Client: My target is a bacterial VOC domain-containing protein. Where does my 87-residue minibinder meet it?

Target sequence: MLGSQNIDVSRYFYSSLMDMMGAKKVADSKTFLAWSFGDEKPVLAIGTPFDGEDASYGNGTMVALAASSVEDVDKLHKKALALGGQNEGDPGVRSGGFYCAYFRDLDGNKLNFHCKP

Starting binder: GPSPEAVANADPDGNPFAAIKVPDGKLKKGKWALAARVQKDKNGKLIATIFGSNDKDDGRFLVDASDVLDKNGKFDADKVIAAYDAR

Predicted starting complex, target first:
């Protein structure tokens, strides 16, 4: 689960990105958001932290979001930055052969969009 | 807690951000998701960015902080909407 200091800000940031990915919103409250990417796929969940000690996705781990194509990775990354996100790595092929683009959301959570080129 | 203006003045990396509620039909440009961020520039002046997004386009405009904040230093949705429509 990603941490959010203000769920309205997270709803602003993620709603367009998740629509572009074809994800379906499955929870939307004052403290919690969740999107499904289909049966037997991970859910993206976002919530307000209950205490001040939420580690982001553990040391060295980030949220990885599978996109359908190189073009979609490029479009999604550009959109994330246009929404106010921070660039953490332009789209490109990385070691392991995946096409990846990196960013932080408005709460500082690190994410990537990726695909097999 | 402290106003967006107070946060931006006290913490150069604070960069307070708000999603702007846009009532249906209030924005001449059509249906857009709007947000605003306030920060200090290099000279210590408060500046703001208005972000706009819809399913086809995005927009980003640098404005004075007074175009997004009310007299109490809080985000003012009507001001943000008006400033975005003017572009």
């Amino acid at each position: 689960m990603l941490g959010s200091q203000n769920i309205d800000v997270s709803r602003y940031f993620y709603s367009s990105l998740m629509d572009m990915m074809g994800a379906k919103k499955v929870a939307d409250s004052k403290t919690f958001l969740a999107w499904s990417f289909g049966d037997e796929k991970p859910v993206l969940a976002i919530g307000t932290p209950f205490d001040g000690e939420d580690a982001s996705y553990g040391n060295g781990t980030m949220v990885a979001l599978a996109a359908s194509s190189v073009e979609d990775v490029d479009k999604l990354h550009k959109k994330a930055l246009a929404l106010g996100g921070q660039n953490e790595g332009d789209p490109g092929v990385r070691s392991g052969g995946f096409y990846c683009a990196y960013f932080r959301d408005l709460d500082g959570n690190k994410l990537n969009f990726h695909c097999k080129p | 807690g402290p106003s967006p203006e107070a946060v931006a003045n006290a913490d150069p990396d604070g960069n307070p951000f708000a999603a702007i509620k846009v009532p249906d039909g209030k924005l001449k440009k059509g249906k857009w998701a709007l947000a605003a961020r306030v920060q200090k520039d290099k000279n210590g002046k408060l500046i703001a960015t208005i972000f706009g997004s819809n399913d086809k386009d995005d927009g980003r405009f640098l404005v004075d902080a007074s175009d997004v904040l009310d007299k109490n230093g809080k985000f003012d949705a009507d001001k943000v909407i008006a400033a975005y429509d003017a572009r």

Consultant: The site spans helical target residues D8, V9, Y12, K79 and L81 to L83, with G84 and L106 in loops. From here on, residues are the binder's unless assigned to the target. All structures and binding changes are computed, not measured. Each mutant is built on and compared with the template, the best design so far.

Client: What does A19M with L34I do?

Consultant: Predicted affinity decreases. A19, in strand 2, lies against target D8 and V9, while L34 only grazes target Y12. The mutant cannot be placed reliably, so crowding by methionine is only a guess.

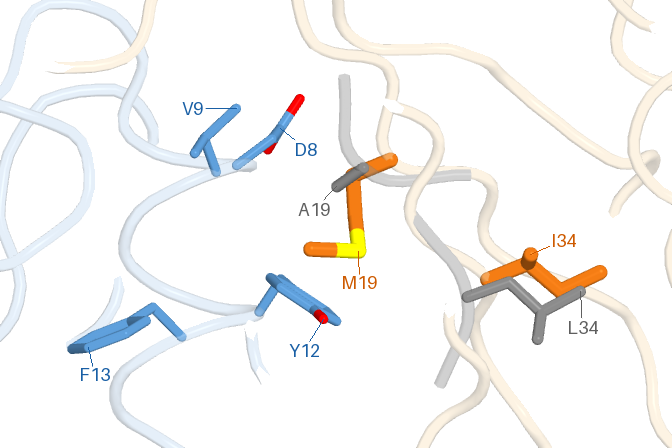
A19M and L34I on the earlier pose near target D8, V9 and Y12, with old side chains gray, new ones orange and target residues blue. These views use one predicted model apiece and draw its polar contacts as dashes; the text goes by what most predictions agree on, which may be fewer bonds.

Client: And A19R with D58V?

Consultant: It is a poorer predicted binder, with no dependable pose. Arginine brings bulk and charge beside target V9, and valine replaces the strand 5 acid touching target A82. Either could be responsible.

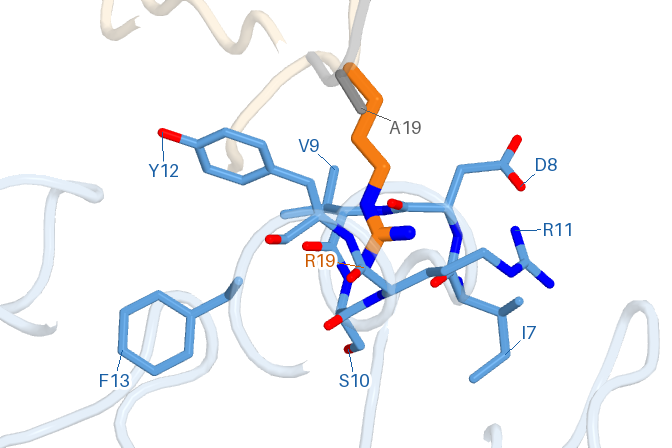
A19R on the earlier pose, near target D8, V9 and Y12.

Client: What about S53H?

Consultant: It is inferior by the score. S53, in strand 4, hydrogen-bonds to target K79. With histidine the placement becomes uncertain, perhaps because the ring fits poorly in this arrangement.

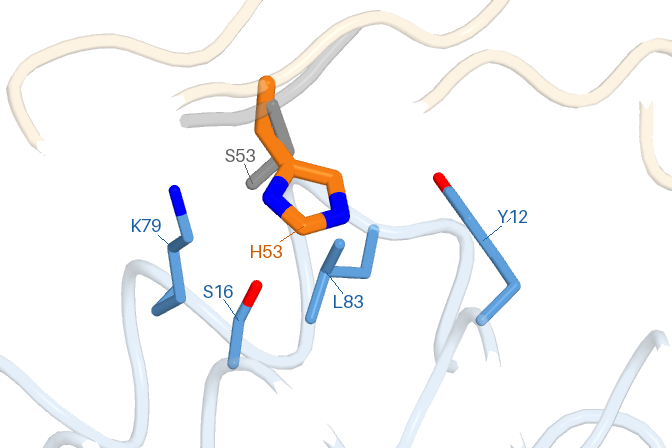
S53H on the earlier pose, near target Y12, K79 and L83.

Client: How does A10I fare?

Consultant: Predicted affinity increases greatly, and this becomes the template. A10, in strand 1, has no lasting contact, whereas I10 hydrogen-bonds through its backbone to target Q5. The binder shifts: V7 meets target D8 as A19 leaves it, and P12 meets target L106 and G108. Isoleucine favors extended backbones, so it may help by steadying the strand.

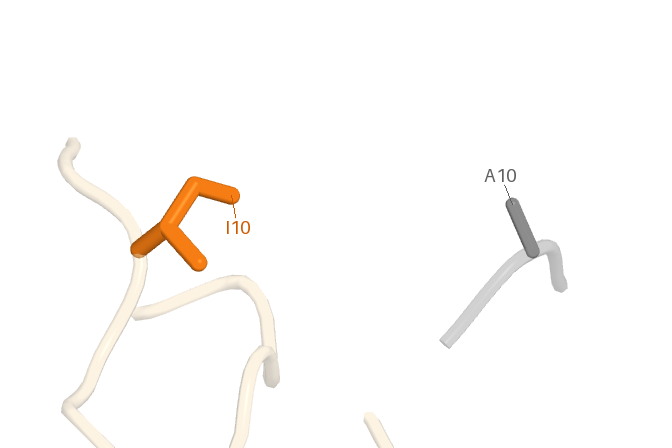
A10I, with the old binder laid onto the new pose.

Client: F17Y with N54I?

Consultant: This is expected to be a much weaker binder, and its position is unresolved. F17, in strand 2, nestles against target V9, Y12 and L106, where an added hydroxyl may be costly to bury. Isoleucine might also disturb the loop backbone bond from N54 to target K79.

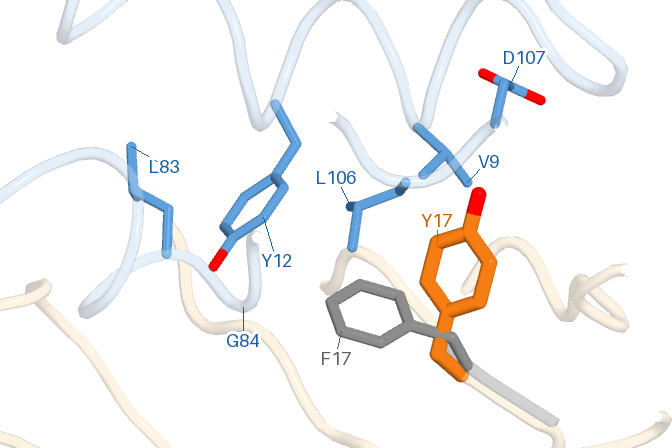
F17Y on the earlier pose, near target V9, Y12 and L106.

Client: What happens with A33H and R37K?

Consultant: Predicted affinity decreases sharply, leaving no trustworthy pose. In strand 3, A33 touches target Y12 and R37 hydrogen-bonds to the backbone of target G84. Histidine may be too large, or lysine may miss that bond.

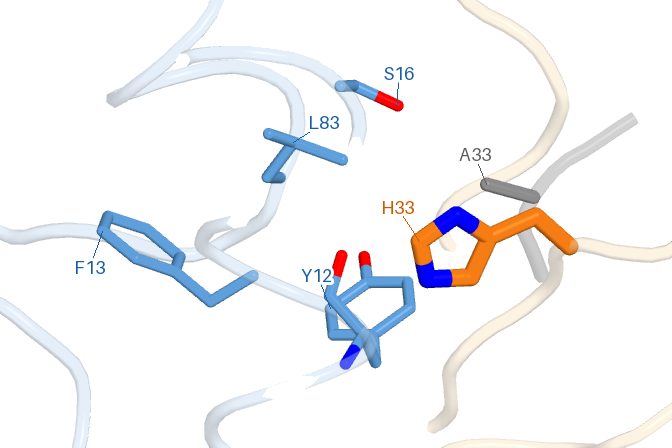
A33H on the earlier pose, near target Y12, F13 and L83.

Client: And I10A with R60D?

Consultant: It is far inferior by the score, with no clear placement. Undoing A10I plausibly forfeits the backbone bond to target Q5. R60 only brushes target L81, but its charge reversal could contribute.

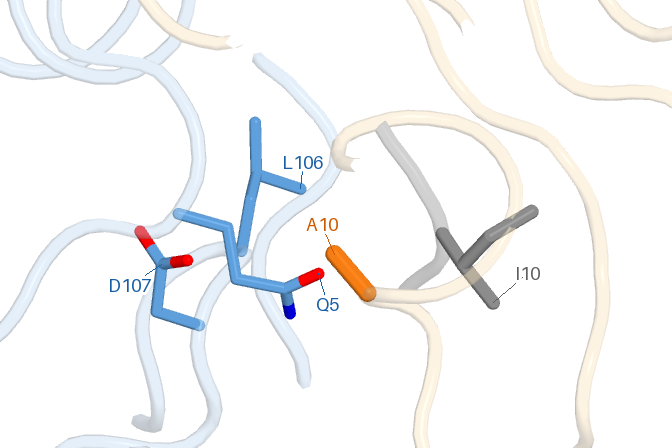
I10A on the earlier pose, near target Q5, L106 and D107.

Client: V7H with P12T?

Consultant: That is a much poorer predicted binder. V7 rests on target D8, and the loop residue P12 on target L106 and G108. The new contacts are uncertain, though losing proline's rigidity could loosen this segment.

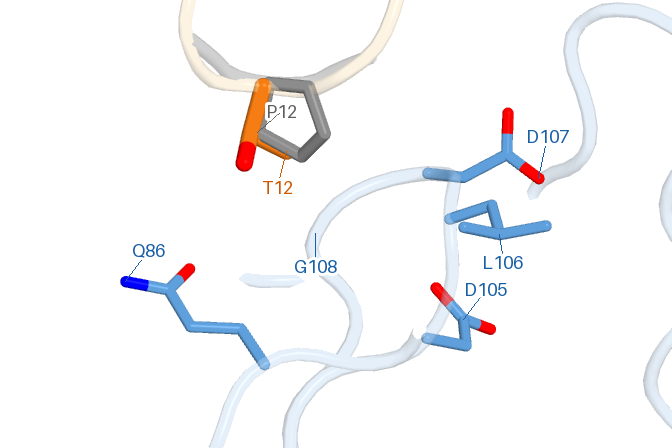
P12T on the earlier pose, near target L106 and G108.

Client: What does D11K do?

Consultant: Predicted affinity decreases greatly, and no convincing pose emerges. D11, in strand 1, hardly reaches target L106, so contacts do not explain this. The charge reversal might unsettle the binder itself.

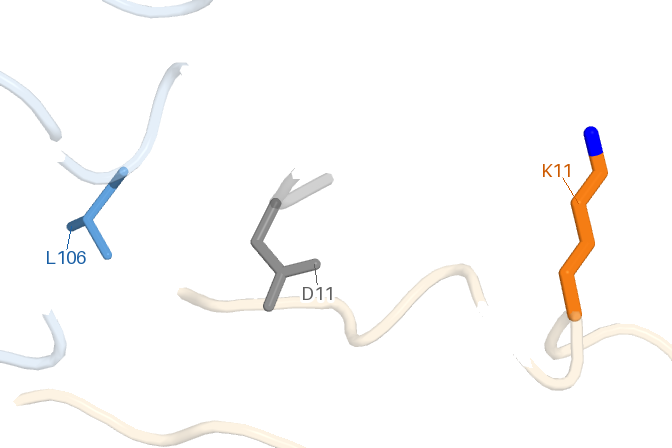
D11K on the earlier pose, near target L106.

Client: How about D13N with S53H?

Consultant: This is expected to be a much stronger binder, and both substitutions enter the template. H53 trades serine's bond to target K79 for hydrogen bonds to target Y12 and the A82 backbone, its ring lying against target Y12, A82 and L83. N54 also releases target K79, while N9 gains a bond to the backbone of target L106. Loop position 13, previously out of contact, just skims target Q86. Since S53H alone is unfavorable in the starting design, histidine seems to need the shifted pose, N13, or both.

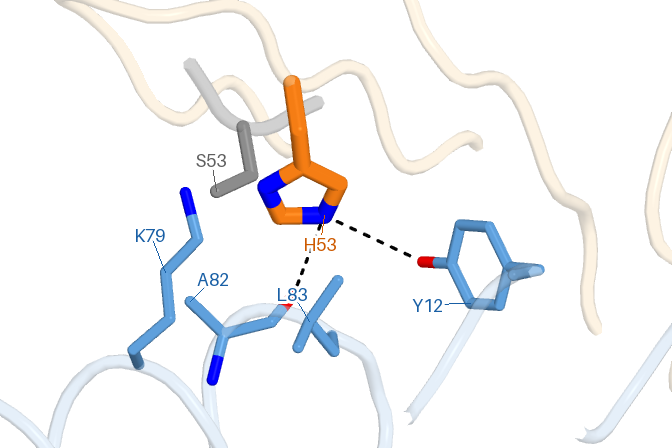
S53H beside target Y12, K79, A82 and L83.

Client: I10T with A35R?

Consultant: The pair is far inferior by the score and cannot be positioned with confidence. A35, in strand 3, sits against target Y12, probably leaving little room for arginine. Threonine may also support the backbone bond to target Q5 less well.

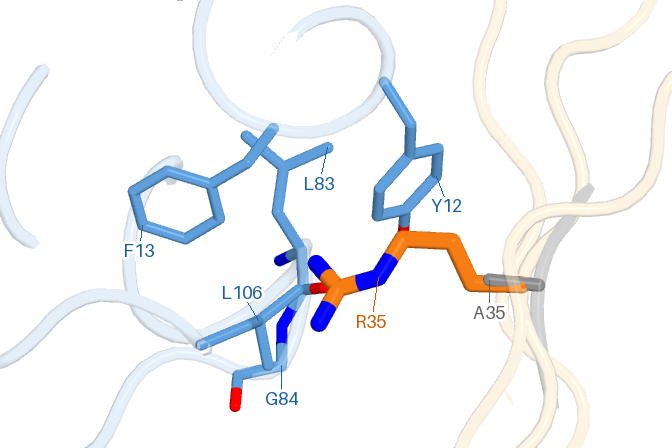
A35R on the earlier pose, near target Y12, L83 and L106.

Client: And A19V with G59V?

Consultant: Predicted affinity increases, and both are carried forward. V19 touches target V9 and Y12 as alanine does, and position 59 stays off the interface. N9 gains a hydrogen bond to target N6, although F17 leaves target V9, A33 leaves target Y12, and H53 loses its bond to target A82. Valine suits strands, so either substitution may firm up the sheet.

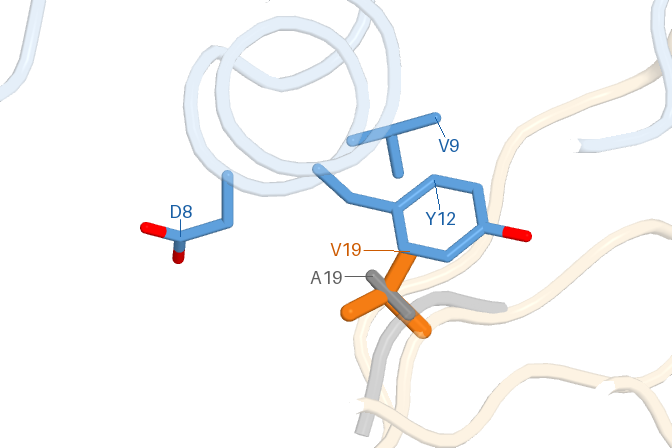
A19V beside target D8, V9 and Y12.

Client: What does H53S do here?

Consultant: It gives a poorer predicted binder. S53 and N54 regain their bonds to target K79, but the ring's contacts with target Y12 and L83 go, as do the bonds from A8 and N9 to target N6. This isolates histidine as preferable in this template, probably because it combines packing with hydrogen bonding.

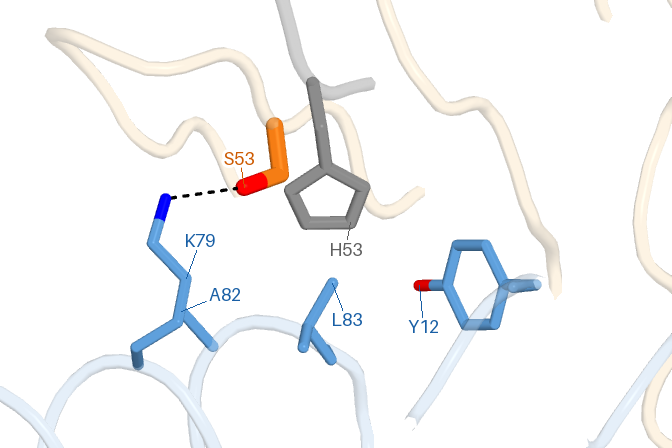
H53S beside target Y12, K79, A82 and L83.

Client: N9H with G52A?

Consultant: Predicted affinity decreases steeply. N9, in strand 1, hydrogen-bonds to target N6, D107 and the L106 backbone. Histidine keeps only the last of these bonds, and A8 loses its bond to target N6. The compact amide seems to fit this polar spot better, though position 52, outside the interface, could matter indirectly.

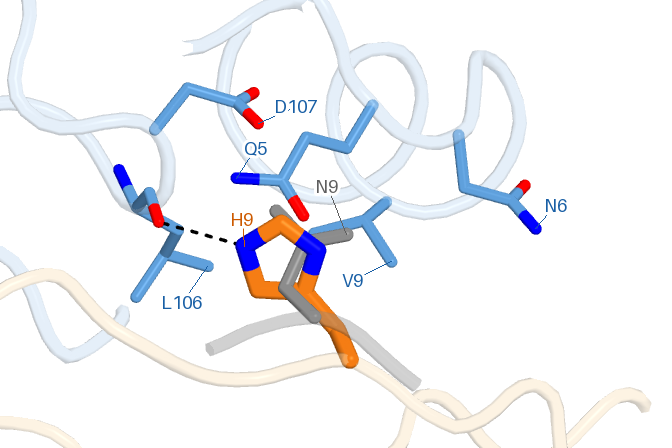
N9H beside target Q5, N6, L106 and D107.

Client: What about V7I with A36V?

Consultant: It is expected to be a weaker binder. I7 touches target N6 and D8 just as valine does, and position 36 makes no lasting contact either way. N9 loses its bond to the backbone of target L106, which may reflect a small displacement.

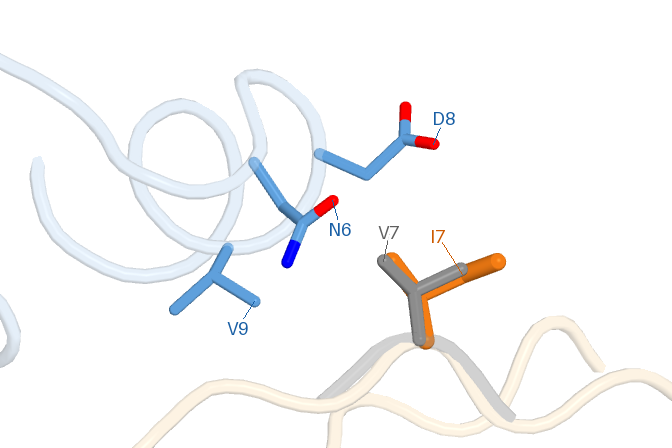
V7I beside target N6, D8 and V9.

Client: F17I with R37K?

Consultant: This mutant is a far poorer predicted binder. I17 keeps target L106 but loses target Y12, and K37 only grazes target G84, without arginine's hydrogen bond. P12 also leaves target L106. Both new side chains may lack the necessary reach, but their effects cannot be separated.

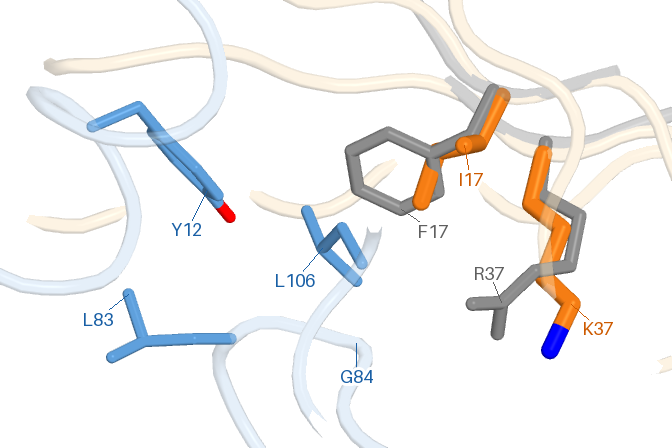
F17I and R37K beside target Y12, G84 and L106.

Client: And N9H with I10L?

Consultant: It is inferior by the score. H9 bonds to target Q5 instead of target N6, D107 and L106. L10 loses the backbone bond to target Q5, and A8 its bond to target N6. The new bond apparently cannot replace that network.

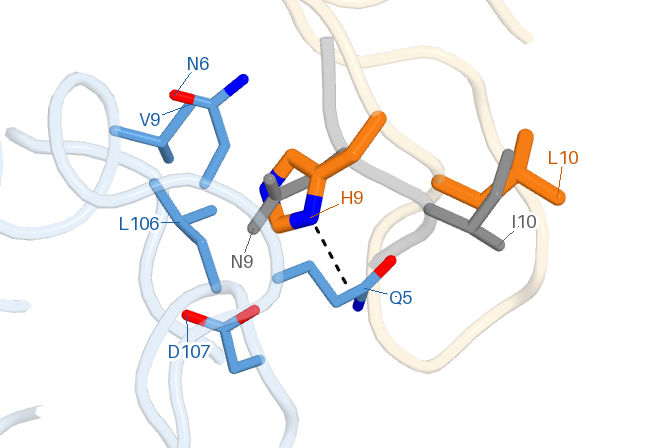
N9H and I10L beside target Q5, N6, L106 and D107.

Client: Which design is best overall?

Consultant: The template carrying A10I, D13N, A19V, S53H and G59V. It is a far better predicted binder than the start, with a confidently modelled interface.

Final binder: GPSPEAVANIDPNGNPFAVIKVPDGKLKKGKWALAARVQKDKNGKLIATIFGHNDKDDVRFLVDASDVLDKNGKFDADKVIAAYDAR

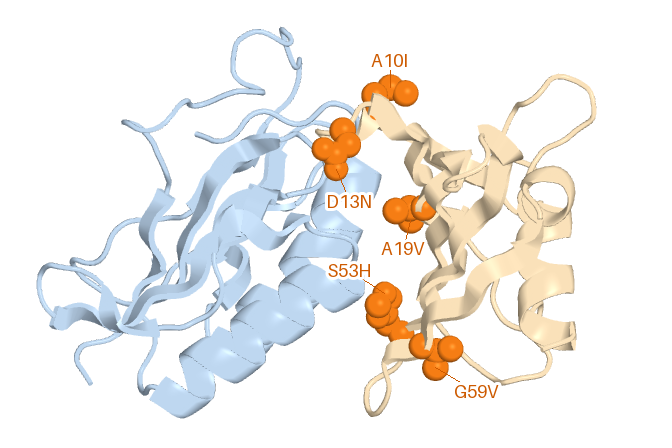
The final complex, with the target pale blue, the binder pale orange and side chains differing from the start as orange spheres.

Client: So what does this target want from a binder?

Consultant: The predictions favor a strand whose backbone hydrogen-bonds to target Q5 and N6, with isoleucine at 10, a compact amide at 9 reaching target D107, and proline at 12 against target L106. Around target Y12, they favor an aromatic F17, small nonpolar residues at 19 and 35, and, in this background, histidine at 53. Arginines at 37 and 60 bond to the target backbone at G84 and L81. K21 and D58 form salt bridges with target D8 and K79, respectively, though no mutant isolates their value.

They disfavor long or bulky side chains at 19, 33 and 35, histidine at 9, lysine at 11, and replacing V7, P12, F17 or R37. Apart from D11K, those cautions rest on paired substitutions, so they are less certain for any one position.